The target was a single-stranded DNA-binding protein from Clostridia, possibly just one domain of it, and the binder was a nanobody.

Target sequence: MNKIVLLGRLIRDPELRSLEDSNKVFTKFIIAVDRNFKSQDGTRKADLIPVTIWGRKAEVVCQYMRKGSFISLSGRLRTGSYEDKDGSKKYIAEVVAEDFKFVGNRRNERDESSYEEDLNKEDLNKTASN

Starting nanobody: EVQLVESGGGLVQPGGSLRLSCAASGYTDSIDGIGWYRQAPGKGREFVAAIIFGVIPDYADSVKGRFTISRDNSKNTVYLQMNSLRAEDTAVYYCAALDFDEGDKRYWGQGTQVTVSS

Here is the predicted structure of the unmutated complex.
Amino acid sequence: MNKIVLLGRLIRDPELRSLEDSNKVFTKFIIAVDRNFKSQDGTRKADLIPVTIWGRKAEVVCQYMRKGSFISLSGRLRTGSYEDKDGSKKYIAEVVAEDFKFVGNRRNERDESSYEEDLNKEDLNKTASN
Amino acid sequence: EVQLVESGGGLVQPGGSLRLSCAASGYTDSIDGIGWYRQAPGKGREFVAAIIFGVIPDYADSVKGRFTISRDNSKNTVYLQMNSLRAEDTAVYYCAALDFDEGDKRYWGQGTQVTVSS
């Protein structure tokens, strides 16, 4: 089983992109997932996770989401590697989203407490995914 | 066929700056990484910087803090801003596209010369 579930915010506006020789559209962005604890300086740091969404779901995300928008998504972990120098390998991963749900009505800014409030709200935003 | 066209190389004094561009075309699937490798005379080709999954910059240790890779949101163009250039940065710089689903398949540009000389 390969399943990833994330709840977090976009760190910048998503951009709809297309492959030149096909009708395939996609968007790639980073989701910031706050850690459930604060650092020594009193701030709550986030895990930055790359996400790809394909097709109509990418169009919907780009139409409705902006920097700071809050999203719940599920998908699969896609792994890869590339050679650095002299055959050394770097290993990388992204999430390929299969479903998502809009969370809340945040426009531009994320309130640190909004994750807990948004998690308890079943659906303020209707989404294209179930 | 993926095509990569580099530009922006040249001669510069130590401490100077250059900006390389790579225009990419001919994709039928998404490119998992795009970036830069370089080859100095008599040496192997080495990694410089790449944007992975379109959103994650990665750098070789020798260029961190001096080079910045970026992507044009409106075009399939990747840039390498090279600051604080040193003599050891002298090389032919190649744009590379990485396709992780095709194993270690890479697509290469023709290269652009960067020379750092006093």

The site lay across the target's strands and neighboring loops, mixing nonpolar residues such as Ile30, Pro50 and Ile92 with aromatic Tyr82 and charged Arg78 and Glu94. Numbering was sequential along each chain, without an antibody scheme, and all swaps were in the binder. Every structure and outcome here was computed, not measured in an assay.

## Design 1

Swapping aspartate 32 to leucine in CDR1 made the predicted binding far worse. The aspartate had formed a salt bridge with the target's Arg78, despite lying near its like-charged Glu94. The variant could not be placed reliably, but losing the charge pair was a plausible cause.

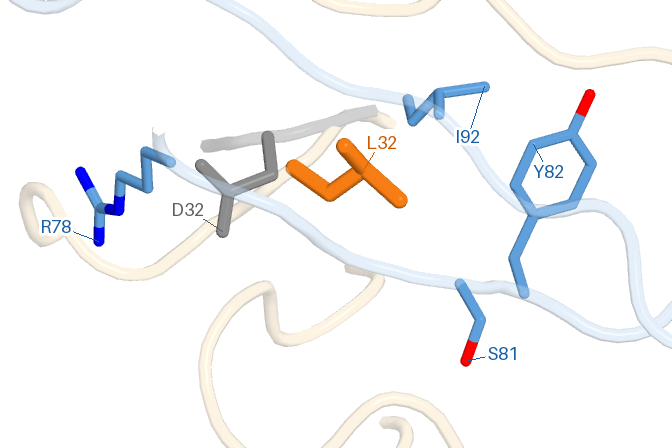
Aspartate 32 to leucine near the target's Arg78 and Tyr82, with the old side chain gray, the new one orange and target residues blue. Throughout, dashed lines are the polar contacts of just the one model drawn; some don't hold up in repeat predictions, and the text doesn't count them.

## Design 2

Three CDR3 swaps, leucine 98 to valine, phenylalanine 100 to tryptophan and arginine 106 to histidine, had little net consequence for predicted complex formation. Position 98 lost its packing against the target's Tyr82, and position 106 its salt bridge to Glu83. Like the phenylalanine, Trp100 lay against the target's Gly80, Ser81 and Ile92; it left Tyr82 but hydrogen-bonded to the Ser81 backbone. Gains and losses may have cancelled, and the starting design stayed.

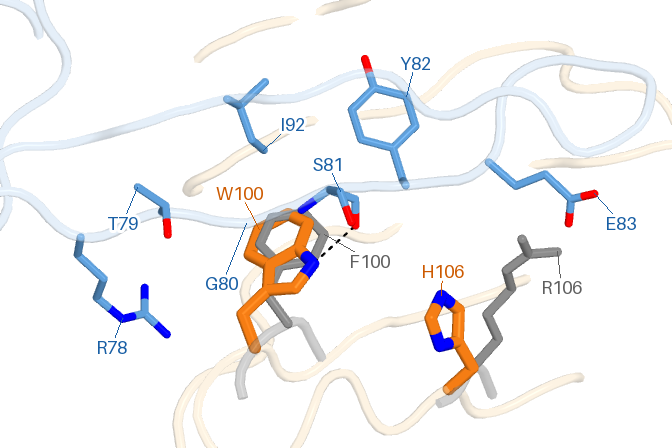
Phenylalanine 100 to tryptophan and arginine 106 to histidine, with the target's Gly80, Ser81, Glu83 and Ile92.

## Design 3

When phenylalanine 53 to tyrosine was introduced in CDR2, the modelled complex was much weaker. The ring had rested on the target's Pro50, Ile92, Ala93 and Glu94. No trustworthy pose emerged; perhaps this largely nonpolar patch could not accommodate a hydroxyl.

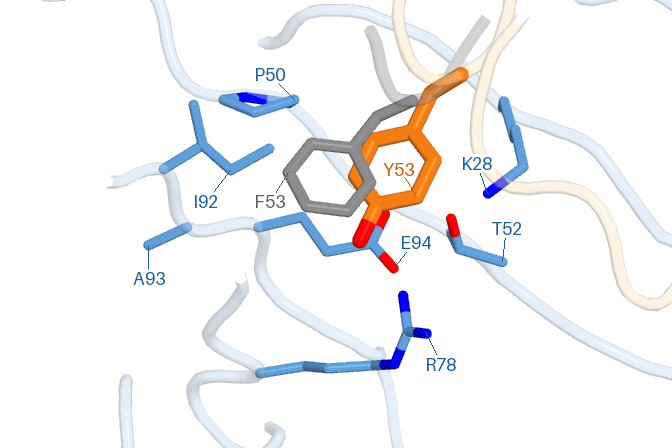
Phenylalanine 53 to tyrosine, overlaid on the earlier pose by the target's Pro50, Ile92, Ala93 and Glu94.

## Design 4

Against the best design so far, the variant with isoleucine 34 to methionine, isoleucine 52 to leucine and aspartate 101 to serine placed far lower for predicted binding. Ile34 in CDR1 had made no lasting contact, Ile52 in CDR2 had touched the target's Tyr82 and Ile92, and Asp101 in CDR3 had paired with its Arg78. Serine removed that negative charge, but the new pose was uncertain and no single swap could be blamed.

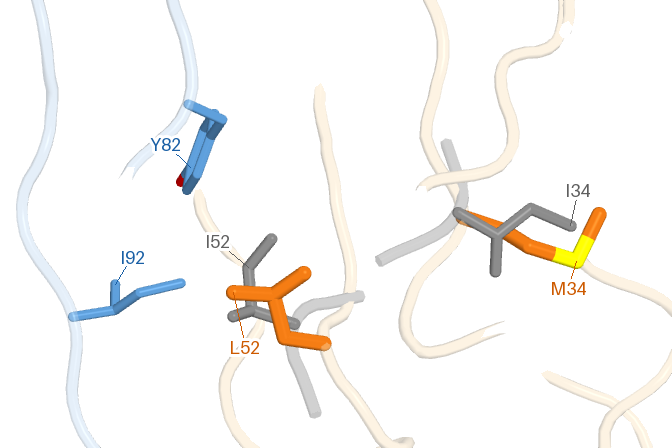
Isoleucine 52 to leucine and isoleucine 34 to methionine, overlaid on the earlier pose with the target's Tyr82 and Ile92.

## Design 5

Changing aspartate 104 to asparagine in CDR3 left predicted binding about the same. The aspartate had no stable partner, whereas the amide hydrogen-bonded to the target's Ser81. Small shifts elsewhere, including the binder's Phe100 leaving the target's Tyr82, may have offset that bond. The swap was not kept.

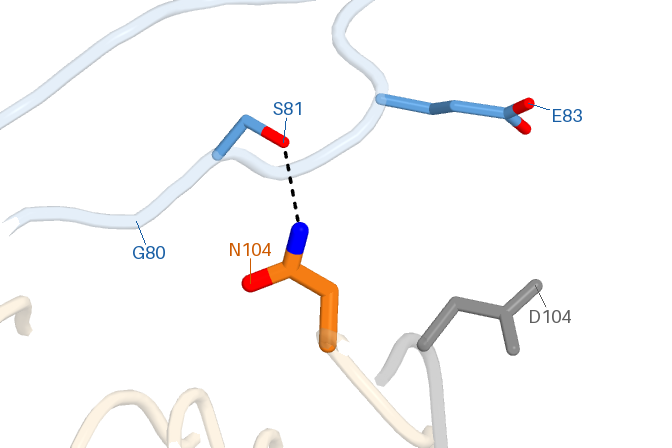
Aspartate 104 to asparagine beside the target's Gly80, Ser81 and Glu83.

## Design 6

Phenylalanine 53 to asparagine brought a large loss in predicted complex formation, with no dependable pose. A small amide probably could not replace the ring over the target's Pro50, Ile92 and Ala93. Together with the tyrosine result, this suggested a need for nonpolar bulk of the right shape.

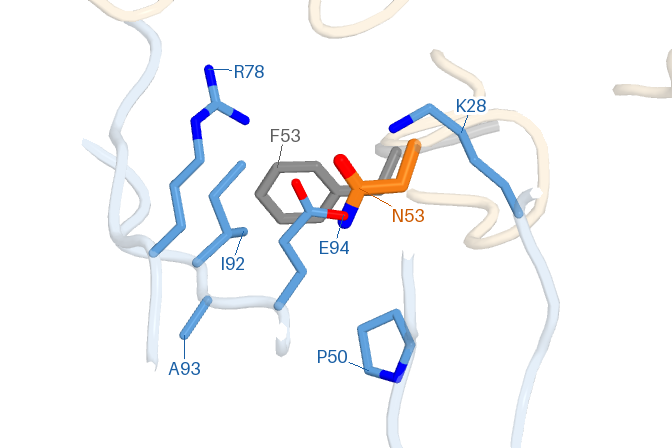
Phenylalanine 53 to asparagine, overlaid on the earlier pose near the target's Pro50, Ile92 and Ala93.

## Design 7

With phenylalanine 100 to glycine, the computed complex was much weaker, and its arrangement unresolved. Glycine left no side chain to cover the target's Gly80, Ser81, Tyr82 and Ile92, and may also have loosened CDR3.

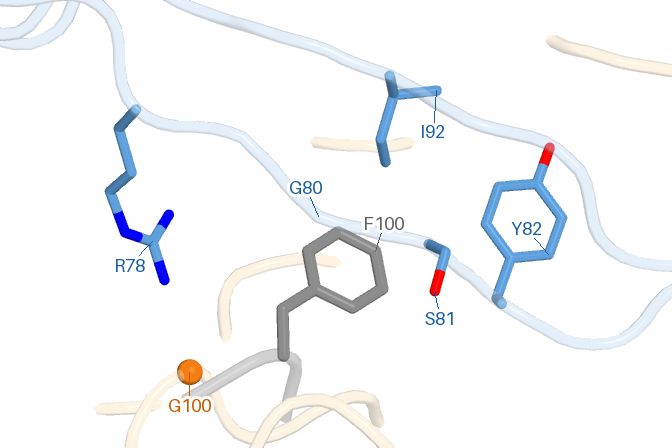
Phenylalanine 100 to glycine, overlaid on the earlier pose by the target's Gly80, Ser81, Tyr82 and Ile92.

## Design 8

The variant combining aspartate 32 to alanine, phenylalanine 53 to tryptophan and phenylalanine 100 to tyrosine fell far below the best design so far in predicted binding. It removed a salt bridge to the target's Arg78 and enlarged both rings that had met its Ile92. Without a credible pose or separate variants, the effects could not be untangled.

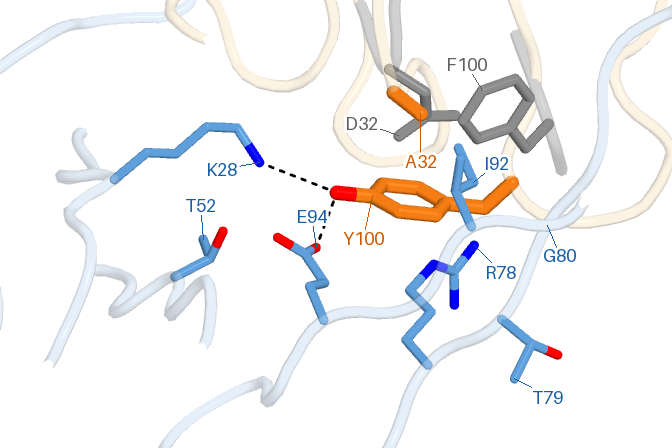
Phenylalanine 100 to tyrosine and aspartate 32 to alanine, with the target's Arg78, Gly80, Ile92 and Glu94.

## Design 9

Swapping isoleucine 56 to leucine in CDR2 made the predicted binding better. Isoleucine had touched the target's Pro50; leucine reached its Ile30 as well. Branching farther from the backbone apparently suited this nonpolar surface, although the binder's Phe100 lost contact with the target's Tyr82. This became the best design so far.

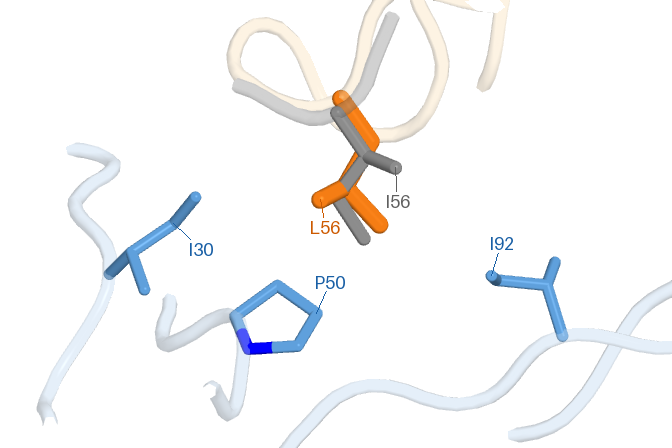
Isoleucine 56 to leucine by the target's Ile30, Pro50 and Ile92.

## Design 10

Phenylalanine 100 to threonine, on that new background, caused a steep loss in predicted complex formation. The ring had covered the target's Gly80 and Ile92. The variant's placement was unreliable, but threonine was probably too short to span them.

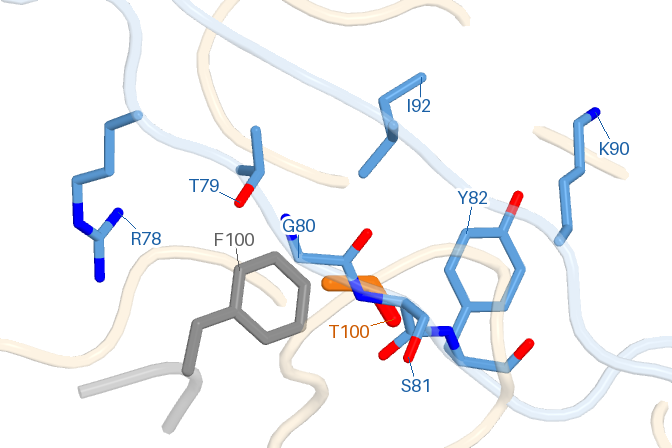
Phenylalanine 100 to threonine, overlaid on the earlier pose near the target's Gly80 and Ile92.

## Design 11

When leucine 98 to glutamine was introduced, the modelled complex was tighter. Packing against the target's Tyr82 gave way to a hydrogen bond with its Ser81 backbone, a natural partner for an amide. The binder's Asp99 and Asp104 also gained salt bridges to the target's Arg78 and Lys89, respectively, which may have contributed. Gln98 was carried forward with Leu56.

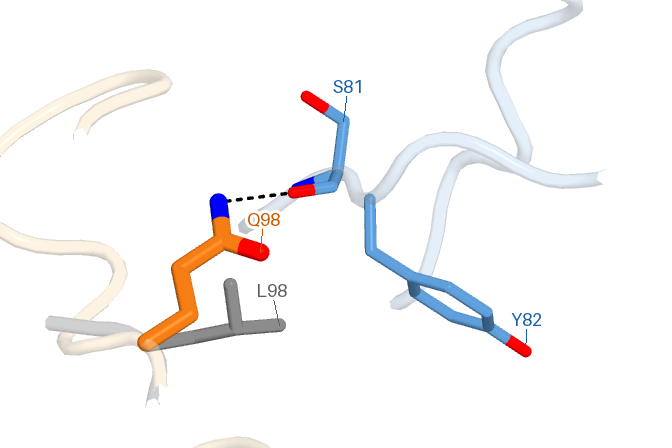
Leucine 98 to glutamine beside the target's Ser81 and Tyr82.

## Design 12

Compared with the best design so far, the variant with glycine 33 to valine, proline 57 to glutamate and lysine 105 to arginine came out higher for predicted binding. None of the old residues had held a lasting contact, nor did Glu57 in CDR2 or Arg105 in CDR3. Val33 in CDR1 now leaned on the target's Tyr82, as did the binder's Gln98. Fuller coverage of that ring was a plausible explanation, though no swap was isolated. All three were kept.

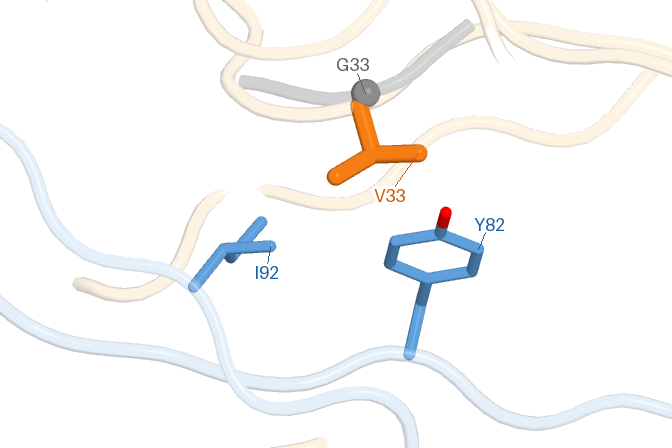
Glycine 33 to valine near the target's Tyr82 and Ile92.

## Design 13

Swapping threonine 28 to isoleucine, phenylalanine 100 to serine and arginine 106 to glycine made the predicted binding far worse. Thr28 in CDR1 and Arg106 lost faint contacts with the target's Leu19 and Glu83, respectively. Ser100 merely grazed the target's Thr79, where the ring had covered Gly80, Ser81 and Ile92, and the binder's Gln98 lost its hydrogen bond. The earlier small replacements at position 100 made the missing ring the likeliest cause.

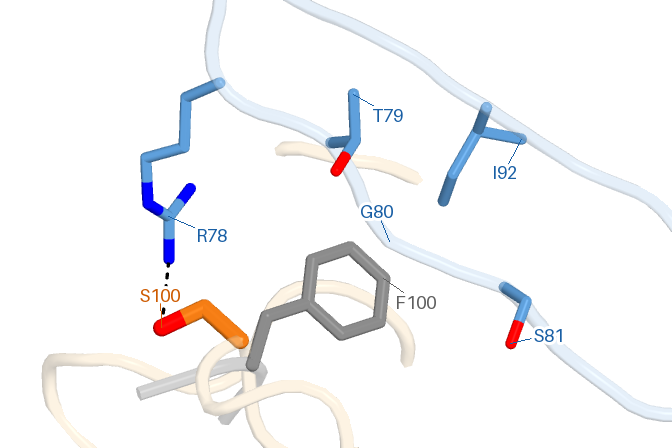
Phenylalanine 100 to serine with the target's Thr79, Gly80, Ser81 and Ile92.

## Design 14

Threonine 28 to isoleucine, serine 30 to threonine and leucine 56 to isoleucine together made little difference to predicted complex formation. Ile28 lost the light touch on the target's Leu19, while Thr30 in CDR1 reached Leu19 and retained serine's contact with Phe26. Ile56 kept the target's Pro50 but gave up its Ile30. One nonpolar contact may have compensated for another. These swaps were not kept.

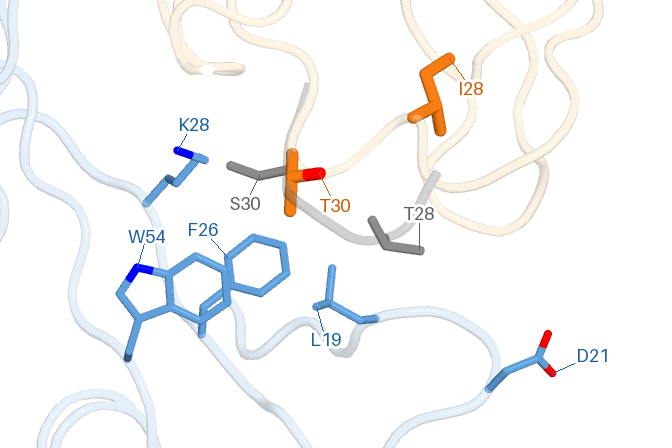
Serine 30 to threonine and threonine 28 to isoleucine, with the target's Leu19, Phe26 and Trp54.

## Design 15

With threonine 28 to isoleucine alone, the modelled complex was about as tight as before. The slight contact with the target's Leu19 disappeared. The binder's Tyr27 gained packing and a hydrogen bond with the target's Asp21, and its Asp29 paired with the target's Arg17, yet these brought no clear advantage. Thr28 stayed.

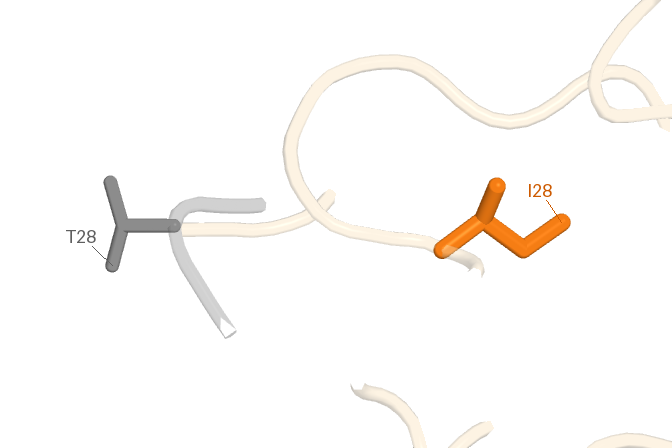
Threonine 28 to isoleucine, with the old binder overlaid on the new pose and no target residue close enough to draw.

## The resulting binder

Design 12 was the best overall, carrying Val33, Leu56, Glu57, Gln98 and Arg105. It was predicted to bind far better than the start, with a confidently modelled interface.

Final sequence: EVQLVESGGGLVQPGGSLRLSCAASGYTDSIDVIGWYRQAPGKGREFVAAIIFGVLEDYADSVKGRFTISRDNSKNTVYLQMNSLRAEDTAVYYCAAQDFDEGDRRYWGQGTQVTVSS

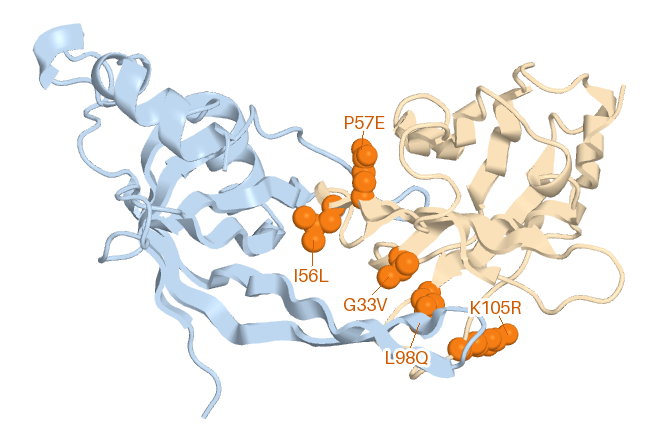
The whole final complex, with the target pale blue, the binder pale orange and side chains differing from the start as orange spheres.

The predictions favored two large rings on the binder: phenylalanine at 53, over the target's Pro50, Ile92 and Ala93, and an aromatic at 100, over its Gly80, Ser81 and Ile92. Tryptophan at 100 was tolerated in one combination. They also favored keeping the binder's Asp32 and Asp101 opposite the target's Arg78, though only Asp32 was tested alone.

Around this core, they preferred leucine at binder position 56, reaching the target's Ile30 and Pro50, and glutamine at 98, bonding to its Ser81 backbone. Valine at 33 against the target's Tyr82 looked useful, with its credit shared. The swaps tried at binder positions 28 and 104 mattered little. The changes to avoid, by these predictions, were small residues at 100, polar replacements at 53 and nonpolar ones at 32.